The starting design was an antibody Fv whose heavy-chain loops lay along a helix near the C-terminus of its target, 50S ribosomal protein L30e from Nitrososphaerota, while the light chain reached the N-terminal helix. All structures and binding outcomes here are predictions from modelled interfaces, not measurements.

Target: MKVLEKVIRDAVAADKYKSGVKEVLQSVKGTKLIIVSKSIDSADRAKLEEQAKAANVAVYEYHGTSVQLGKLCNKPFRITAIAIKSGTAAEIEAIMAEKEAAAAK

Starting design: VH: QVQLQQSAAELARPGASVKMSCKASGYKYKYFGLHWVKQRPGQGLEWIGYISLHFEWAEYNQNFKDKTTLTADKSSSTAYMQLNSLTSEDSAVYYCARDDFDTWFAYWGQGTLVTVSA VL: DIVLTQSPASLAVSLGQRATISCRASESVKYGGDTFLNWFQQTPGQPPKLLIYGASNLASGVPARFSGSGSGTDFSLNIHPMEEDDTAMYFCQQVLTEPLTFGGGTKLEIK

Folding the sequences together gives this model.
């Protein structure tokens, strides 16, 4: 999981991200990875998935709450959805592959 | 088990283009990509770039961005690398390799030798 | 770009003795408690073979006589005892930052 943390922390430090469901929906094009907390509203999740699929952007469901995702992003507030604007293709693909492997368990 | 099978050696003239392939089989996850690496005799290894087979995203070492084109065919699990405007400096063995979260460049193709001669 | 400098360029070691190969990175290859440095062995006509990942972790199927150590910017590959099959080129590689880079290589031979 260290790659996920690295990608998030690097993007946040470089101000290459958008947080909030509305902000993420408005910036899907050009996004490297969308991360959602498991507490996201199902209607919002569906909108994000639809737009991400159309733009060929991966969606990662973070296993923790919006509080925990906020902490992972080094923020003092909840984050329900975040669009990551940086990170390499290899890093993003490794993140998705690791999630796939964990789910198969 | 993961296997990477590369296309046969290429003999080309200066100024031409060649396109080589790397076919992946036995992979565990739908999300994976392949790195391309150049090795000239006596000059070591150079990373060329990365191509995602699932997303078809490509990333390039800036030194190779004008020299190479990376593409993929998801349905055949095959990555391609085209070398353009060949010179003698492009004579090398070209490898594809896989790096993901649990294998760390453990899988390499056998290499494709490109020889550029007048 | 992170430059990896290997030393020595060439090394001859008697059977049964210890071989030590160094790799120095121009910048730290460590992030969040993890180190992004690999070691490869390559015999002529073959692709590189992964020996060590994460500076010190032995890859699957690699004999225990291979070991890696170091942190941050200074790394070593050790082979003890040296065996005939260990005659090869050895490369370090960093995978923290693109472009991914390799050391220039160290040729290891039996004395």
């Amino acid at each position: 999981m260290k790659v996920l943390e690295k990608v998030i922390r690097d993007a946040v430090a470089a101000d290459k991200y958008k947080s909030g469901v509305k902000e993420v929906l408005q910036s899907v094009k050009g996004t490297k990875l969308i991360i959602v907390s498991k507490s996201i509203d199902s209607a919002d999740r569906a909108k994000l998935e639809e737009q991400a699929k159309a733009a060929n952007v991966a969606v990662y469901e973070y296993h923790g709450t919006s509080v925990q995702l906020g902490k992972l992003c080094n923020k003092p507030f909840r984050i329900t959805a975040i669009a990551i604007k940086s990170g390499t293709a290899a890093e993003i693909e490794a993140i998705m592959a690791e999630k796939e492997a964990a789910a198969a368990k | 088990q993961v296997q990477l099978q590369q296309s046969a050696a290429e003999l080309a003239r200066p100024g031409a283009s060649v396109k080589m392939s790397c076919k992946a089989s036995g992979y565990k996850y739908k999300y994976f990509g392949l790195h391309w690496v150049k090795q000239r005799p006596g000059q070591g290894l150079e990373w060329i770039g990365y191509i995602s087979l699932h997303f078809e995203w490509a990333e390039y070492n800036q030194n190779f961005k004008d020299k190479t084109t990376l593409t993929a065919d998801k349905s055949s699990s095959t990555a391609y690398m085209q070398l353009n405007s060949l010179t003698s400096e492009d004579s090398a063995v070209y490898y594809c390799a896989r790096d993901d979260f649990d294998t760390w460049f453990a899988y390499w193709g056998q290499g494709t030798l490109v020889t550029v001669s007048a | 770009d992170i430059v990896l400098t290997q030393s020595p360029a060439s090394l001859a070691v008697s059977l049964g003795q210890r071989a030590t190969i160094s790799c120095r990175a121009s910048e730290s290859v460590k992030y969040g408690g993890d180190t992004f440095l690999n070691w490869f062995q390559q015999t002529p006509g073959q692709p590189p073979k992964l020996l060590i990942y994460g500076a010190s972790n032995l890859a699957s199927g690699v004999p225990a006589r291979f070991s890696g150590s170091g942190s941050g910017t200074d790394f070593s590959l050790n082979i003890h005892p040296m065996e005939e099959d260990d005659t090869a080129m050895y490369f370090c590689q960093q995978v923290l930052t693109e472009p991914l880079t390799f050391g220039g290589g160290t040729k290891l031979e039996i004395k």

Numbering is sequential along each chain. H: and L: mark the antibody's heavy and light chains, and unprefixed residues are the target's. Each candidate was made from, and compared with, the baseline, the best design up to that point.

## Candidate 1

H:Phe32→Gly in CDR-H1 was paired with H:Asp102→Glu in CDR-H3. The phenylalanine had hydrogen-bonded to Glu93 through its backbone, and the aspartate had no steady contact. Following these mutations, the binder was predicted to bind more tightly, and both entered the baseline.

Glycine kept the bond, which needs no side chain, and H:Trp57 gained one to the Asn56 backbone. H:Glu102 approached the like-charged Glu98, hardly an obvious benefit. Neither mutation could be credited alone.

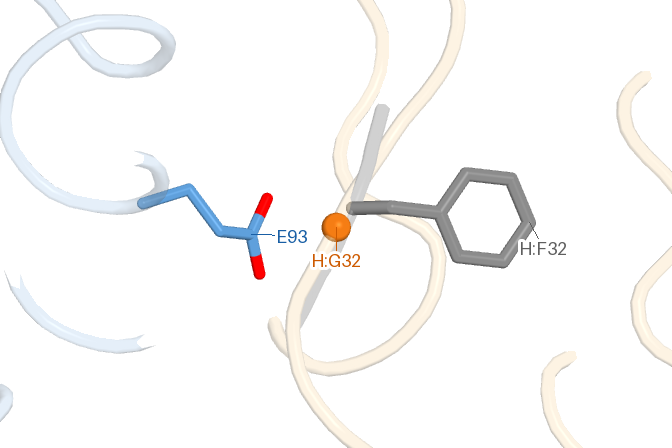
H:Phe32→Gly beside Glu93, with the old side chain gray, the new one orange and the target blue. Throughout, dashed lines are the polar contacts of just the one model drawn; the text goes by what most predictions agree on, which may be fewer bonds.

## Candidate 2

H:Phe55→Leu in CDR-H2 accompanied L:Tyr31→Phe in CDR-L1. H:Phe55 had rested against Asn56 and Ala58, bonding to the former through its backbone; L:Tyr31 had touched Lys6 and hydrogen-bonded to Asp10. The computed consequence was far weaker binding.

Leucine shifted to Glu93, and both H:Leu55 and H:Trp57 lacked the earlier bonds to Asn56. Without a hydroxyl, L:Phe31 kept only Lys6. Either site could have been responsible.

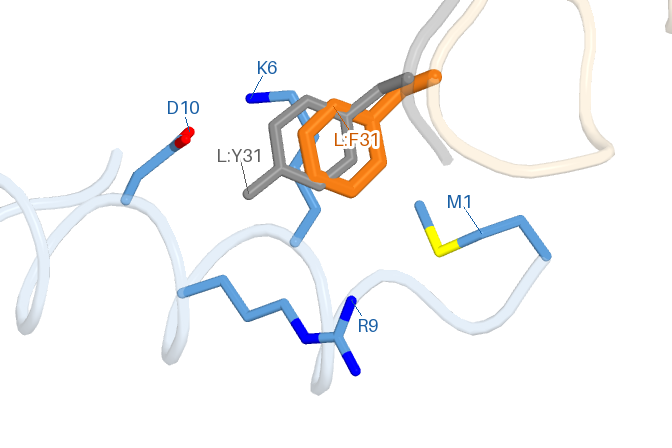
L:Tyr31→Phe with Met1, Lys6, Arg9 and Asp10.

## Candidate 3

H:Lys28→Arg altered a residue that grazed Glu100, while H:Glu59→Asp shortened one that lay against Thr88 and Ala89 and bonded to the Ala89 backbone. The mutations compromised predicted affinity.

Aspartate kept the bond but lost Thr88, perhaps for lack of reach, and arginine found no steady partner. Elsewhere, H:Tyr31 lost its backbone bond to Glu100, and H:Phe101 left Glu98 and Ala101.

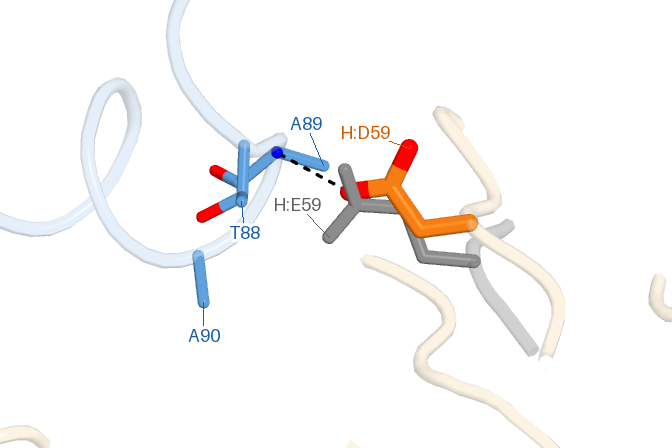
H:Glu59→Asp with Thr88, Ala89 and Ala90.

## Candidate 4

H:Gly32→Asn and H:Phe55→Thr changed a backbone partner of Glu93 and the ring covering Asn56 and Ala58. Following this pair, the binder was expected to bind less tightly.

Asparagine preserved the backbone bond, but threonine only brushed Asn56 and Glu93. H:Tyr50 lost its hydrogen bond to Glu93, and H:Tyr31 left Glu100. Like leucine, threonine missed Ala58, suggesting that this patch suited a broad ring.

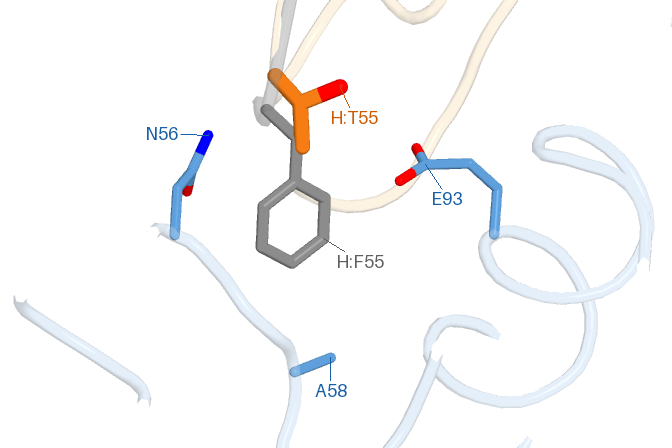
H:Phe55→Thr with Asn56, Ala58 and Glu93.

## Candidate 5

L:Asp34→His replaced a CDR-L1 residue that lay against Lys2 and formed a salt bridge with it. The mutation boosted predicted affinity and was carried forward.

Histidine still touched Lys2, now joined by L:Phe36, and H:Phe55 gained contact with Glu93. Exposed salt bridges often contribute little because water competes for both charges, so added packing may have outweighed the loss.

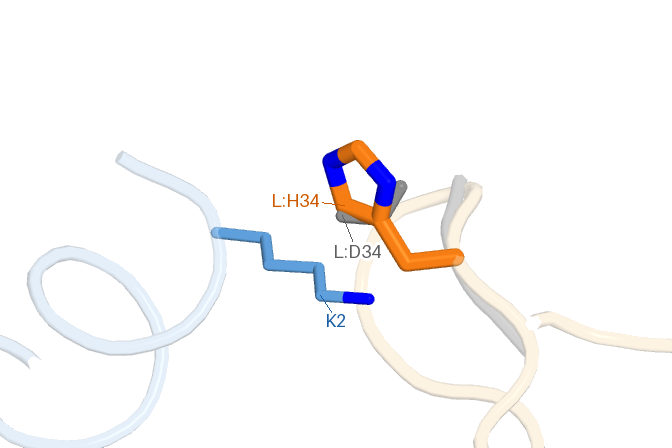
L:Asp34→His beside Lys2.

## Candidate 6

H:Ser52→Phe put a large ring in CDR-H2 where a small hydroxyl had hydrogen-bonded to Glu93. Following this mutation, the binder was predicted to bind far less tightly.

No reliable binding arrangement emerged. Phenylalanine cannot supply serine's side-chain bond and probably crowded the helix.

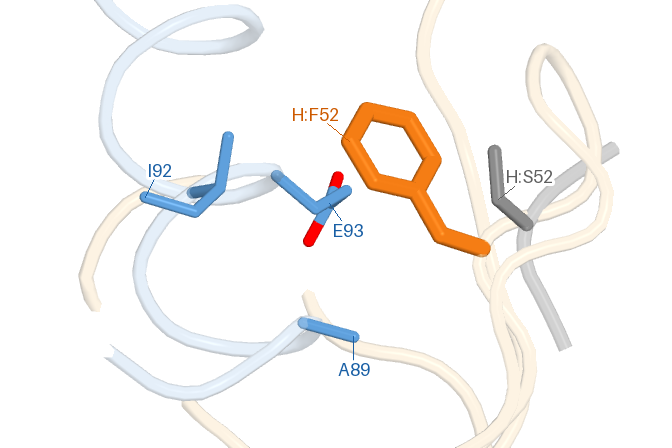
H:Ser52→Phe with Ala89, Ile92 and Glu93.

## Candidate 7

H:Tyr31→Asn came with H:Gly32→Leu. The tyrosine had spanned Glu93, Met96, Ala97 and Glu100, with a backbone bond to the last, and the glycine had bonded to Glu93. In the model, binding worsened greatly.

The antibody's placement became uncertain. Losing the ring's broad cover, adding bulk next door, or both could have unseated CDR-H1.

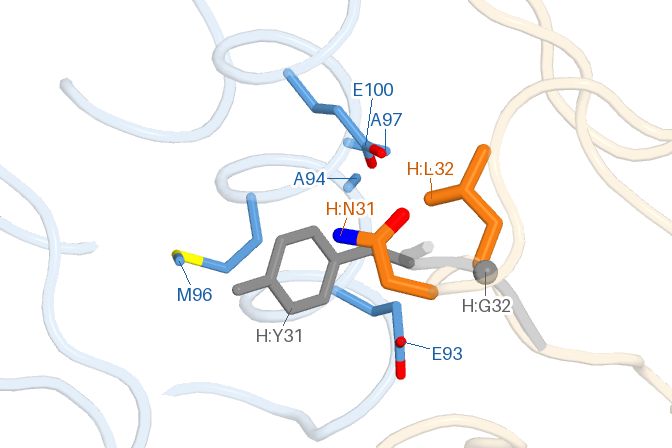
H:Tyr31→Asn and H:Gly32→Leu laid onto the earlier design's pose, with Glu93, Met96, Ala97 and Glu100.

## Candidate 8

H:Tyr29→Asn and H:Tyr31→Arg replaced the ring against Glu100 and Ala101 and the ring spanning Glu93 to Glu100. These mutations severely compromised predicted affinity.

No trustworthy complex was obtained. Arginine might seem suited to the nearby glutamates, but this face also displays methionine and alanine, which probably favored aromatic cover.

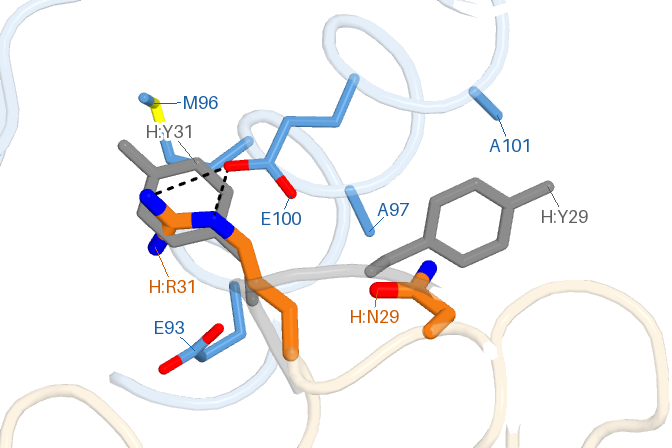
H:Tyr31→Arg and H:Tyr29→Asn with Glu93, Met96, Ala97, Glu100 and Ala101.

## Candidate 9

H:Lys30→Tyr changed a residue whose backbone bonded to Glu100. With it, H:Tyr50→Gln removed a CDR-H2 ring that covered Ala89 and Ala90 and hydrogen-bonded to Glu93. Following both, the binder was expected to bind far more weakly.

Its position could not be established. Glutamine can donate a hydrogen bond but offers the alanines little nonpolar surface; losing lysine's charge near Glu100 may also have mattered.

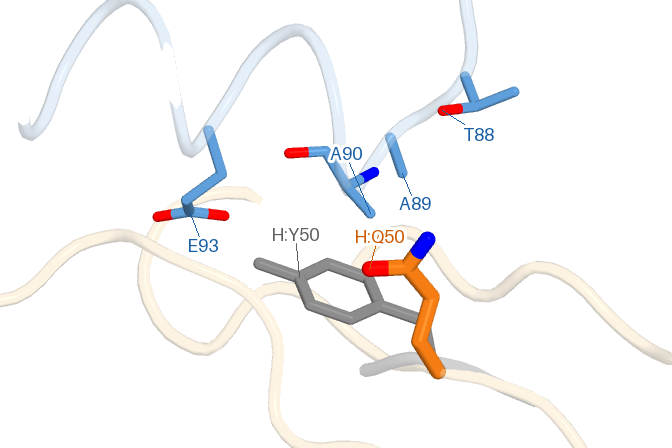
H:Tyr50→Gln laid onto the earlier design's pose, with Thr88, Ala89, Ala90 and Glu93.

## Candidate 10

H:Gly32→Lys, at the backbone contact with Glu93, was combined with L:Tyr31→Leu, at the contact with Lys6 and Asp10. The modelled consequence was much poorer binding.

Lysine kept the backbone bond without forming a salt bridge. Leucine retained Lys6 but, like phenylalanine earlier, could not bond to Asp10. H:Tyr31 also lost its bond to Glu100, and new Lys6 contacts from L:Phe36 and L:Leu96 apparently did not compensate.

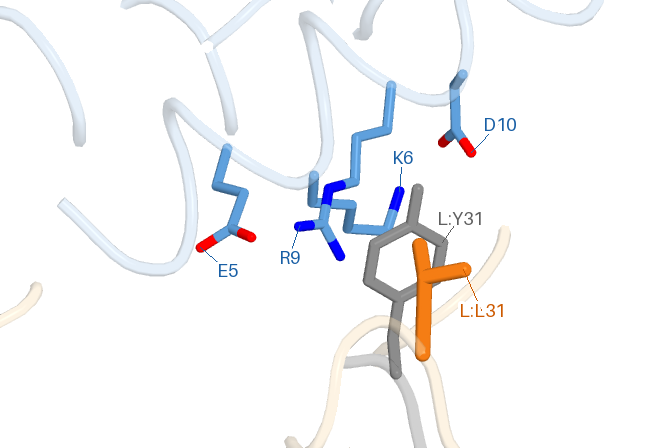
L:Tyr31→Leu with Glu5, Lys6, Arg9 and Asp10.

## Candidate 11

H:Ser52→Leu exchanged the hydroxyl bonded to Glu93 for a branched hydrocarbon. The mutation sharply reduced predicted affinity.

The model settled on no dependable arrangement. Leucine and phenylalanine, each tested alone, both added bulk and removed a donor, so this site probably needed smallness, polarity or both.

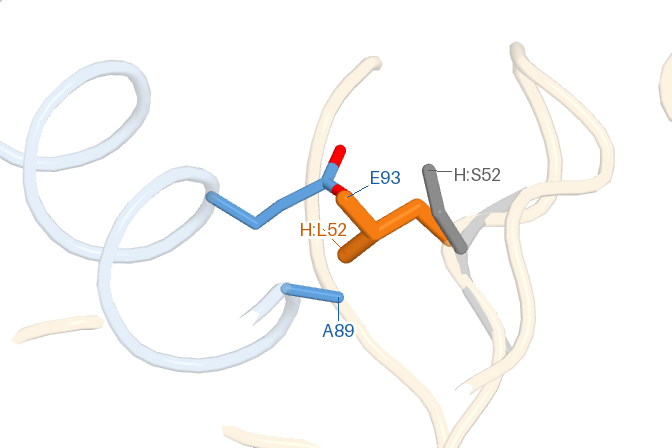
H:Ser52→Leu laid onto the earlier design's pose, with Ala89 and Glu93.

## Candidate 12

H:Gly33→Ala added a methyl group to a CDR-H1 residue that only skimmed Glu93. Following this mutation, the binder was predicted to bind far less tightly.

Its placement was again unresolved. So faint a contact did not explain the result; the loop may have needed glycine's backbone freedom or lacked room for a methyl.

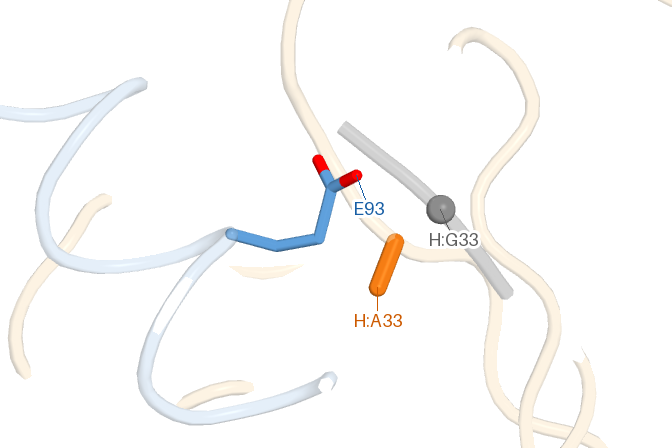
H:Gly33→Ala beside Glu93.

## Candidate 13

H:Phe101→Val shrank the CDR-H3 residue lying against Ala97, Glu98 and Ala101, while L:Tyr31→Arg changed the partner of Lys6 and Asp10. Computed binding improved, and both mutations joined the baseline.

Valine kept only Glu98. Arginine formed a salt bridge with Asp10 and lay along Lys6 despite their like charges. L:Phe36 moved from Lys2 to Lys6, and H:Phe55 left Glu93. Arginine, like tyrosine, could engage Asp10, a plausible source of the gain, though neither mutation was tested alone.

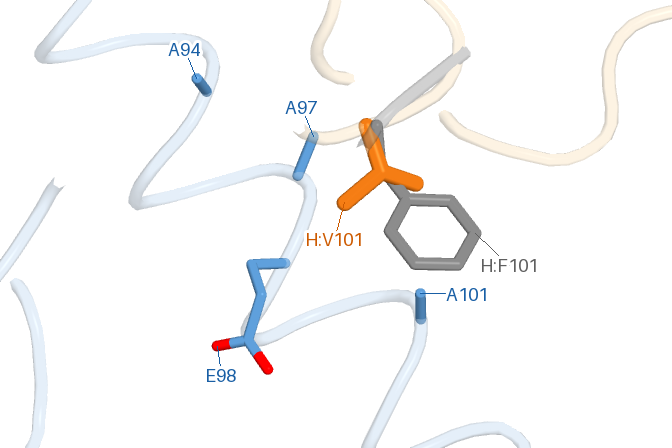
H:Phe101→Val with Ala94, Ala97, Glu98 and Ala101.

## Candidate 14

H:Gly32→Asp and H:Tyr50→Phe altered residues that hydrogen-bonded to Glu93, the tyrosine also covering Ala89 and Ala90. The pair greatly compromised predicted affinity.

Phenylalanine still covered the alanines and touched Glu93 but could not bond to it, and H:Trp57 lost its bond to Asn56. Aspartate kept the backbone bond while bringing negative charge near the glutamate. The missing hydroxyl and the added charge were both plausible causes.

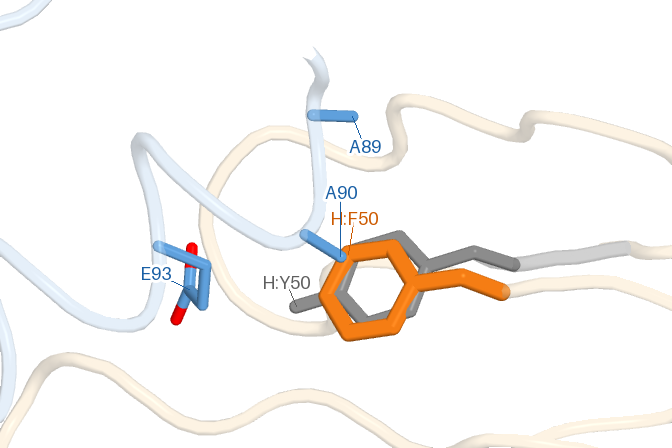
H:Tyr50→Phe with Ala89, Ala90 and Glu93.

## Candidate 15

L:Glu98→Ser shortened a CDR-L3 residue resting against Thr88. Following this mutation, the binder was expected to bind about as tightly as the baseline, which was retained.

Serine made only glancing contact with Thr88, suggesting that this packing contributed little.

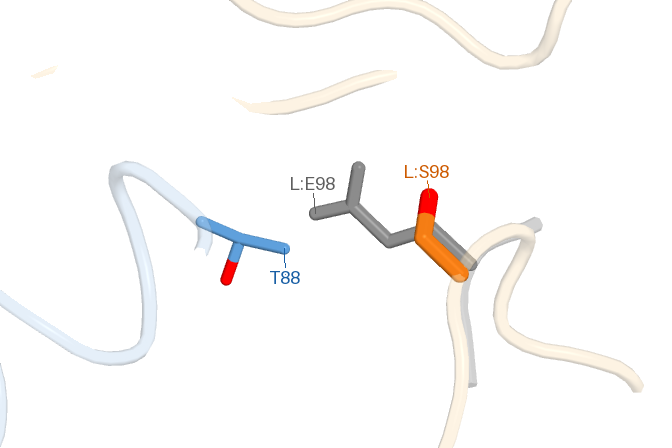
L:Glu98→Ser beside Thr88.

## Candidate 16

H:Tyr29→Leu replaced the ring against Glu100 and Ala101, and H:Lys30→Arg changed the neighbor whose backbone bonded to Glu100. Predicted binding held roughly level, and the baseline stood.

Leucine kept the tyrosine's partners and added Ala97; arginine kept the backbone bond and added a salt bridge to Glu100. Preserving nonpolar contact and positive charge seemed sufficient, while the extra contacts brought no clear gain.

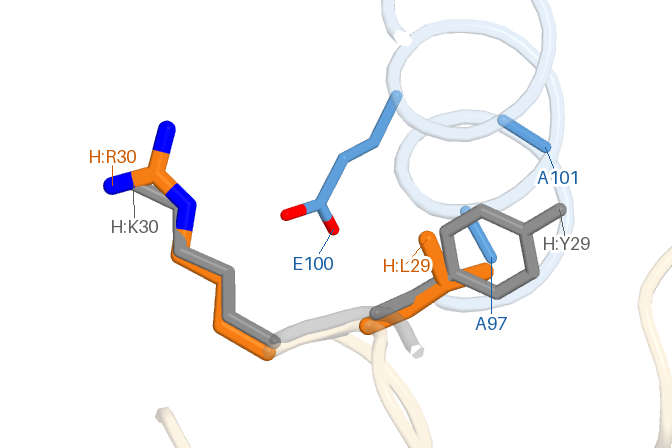
H:Tyr29→Leu and H:Lys30→Arg with Ala97, Glu100 and Ala101.

## What the target favored

The best design was candidate 13, carrying H:Phe32→Gly, H:Phe101→Val, H:Asp102→Glu, L:Tyr31→Arg and L:Asp34→His. It was predicted to bind far better than the start, with a confidently modelled interface.

Final design: VH: QVQLQQSAAELARPGASVKMSCKASGYKYKYGGLHWVKQRPGQGLEWIGYISLHFEWAEYNQNFKDKTTLTADKSSSTAYMQLNSLTSEDSAVYYCARDDVETWFAYWGQGTLVTVSA VL: DIVLTQSPASLAVSLGQRATISCRASESVKRGGHTFLNWFQQTPGQPPKLLIYGASNLASGVPARFSGSGSGTDFSLNIHPMEEDDTAMYFCQQVLTEPLTFGGGTKLEIK

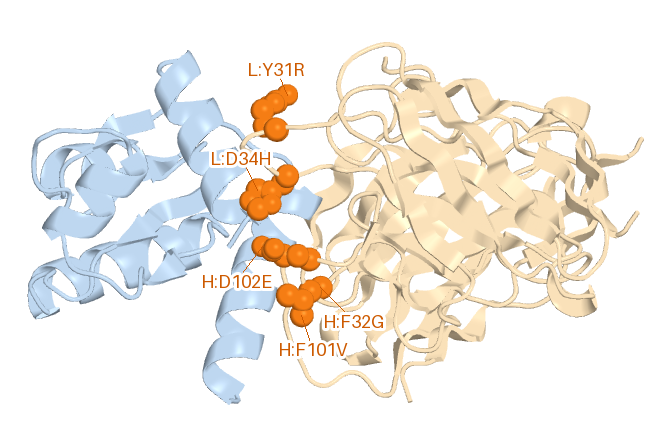
The whole final complex, with the target pale blue, the binder pale orange and side chains differing from the start as orange spheres.

The predictions favored a close, polar fit around Glu93: hydroxyls from H:Tyr50 and H:Ser52, a backbone bond from H:Gly32, and glycine at H:33. Around this center they favored aromatic cover, with H:Tyr31 over Met96 and Ala97 and H:Phe55 against Asn56 and Ala58. H:Trp57 covered Ala89 and Ile92, H:Glu59 reached Thr88 and Ala89, and H:Trp104 covered Ala90, Glu91 and Ala94. H:Glu102 touched Val3 and Glu98 and bonded to the Met1 backbone.

On the N-terminal helix, the models preferred a long donor to Asp10 at L:31, and histidine over aspartate beside Lys2. They tolerated serine at L:98, and leucine at H:29 together with arginine at H:30.

The clearest changes to avoid, on these predictions, were bulky nonpolar residues at H:52 and even alanine at H:33. Enlarging H:Gly32, replacing H:Tyr31, H:Tyr50 or H:Phe55, shortening H:Glu59 and making L:31 nonpolar were also disfavored, although that evidence came only from paired mutations.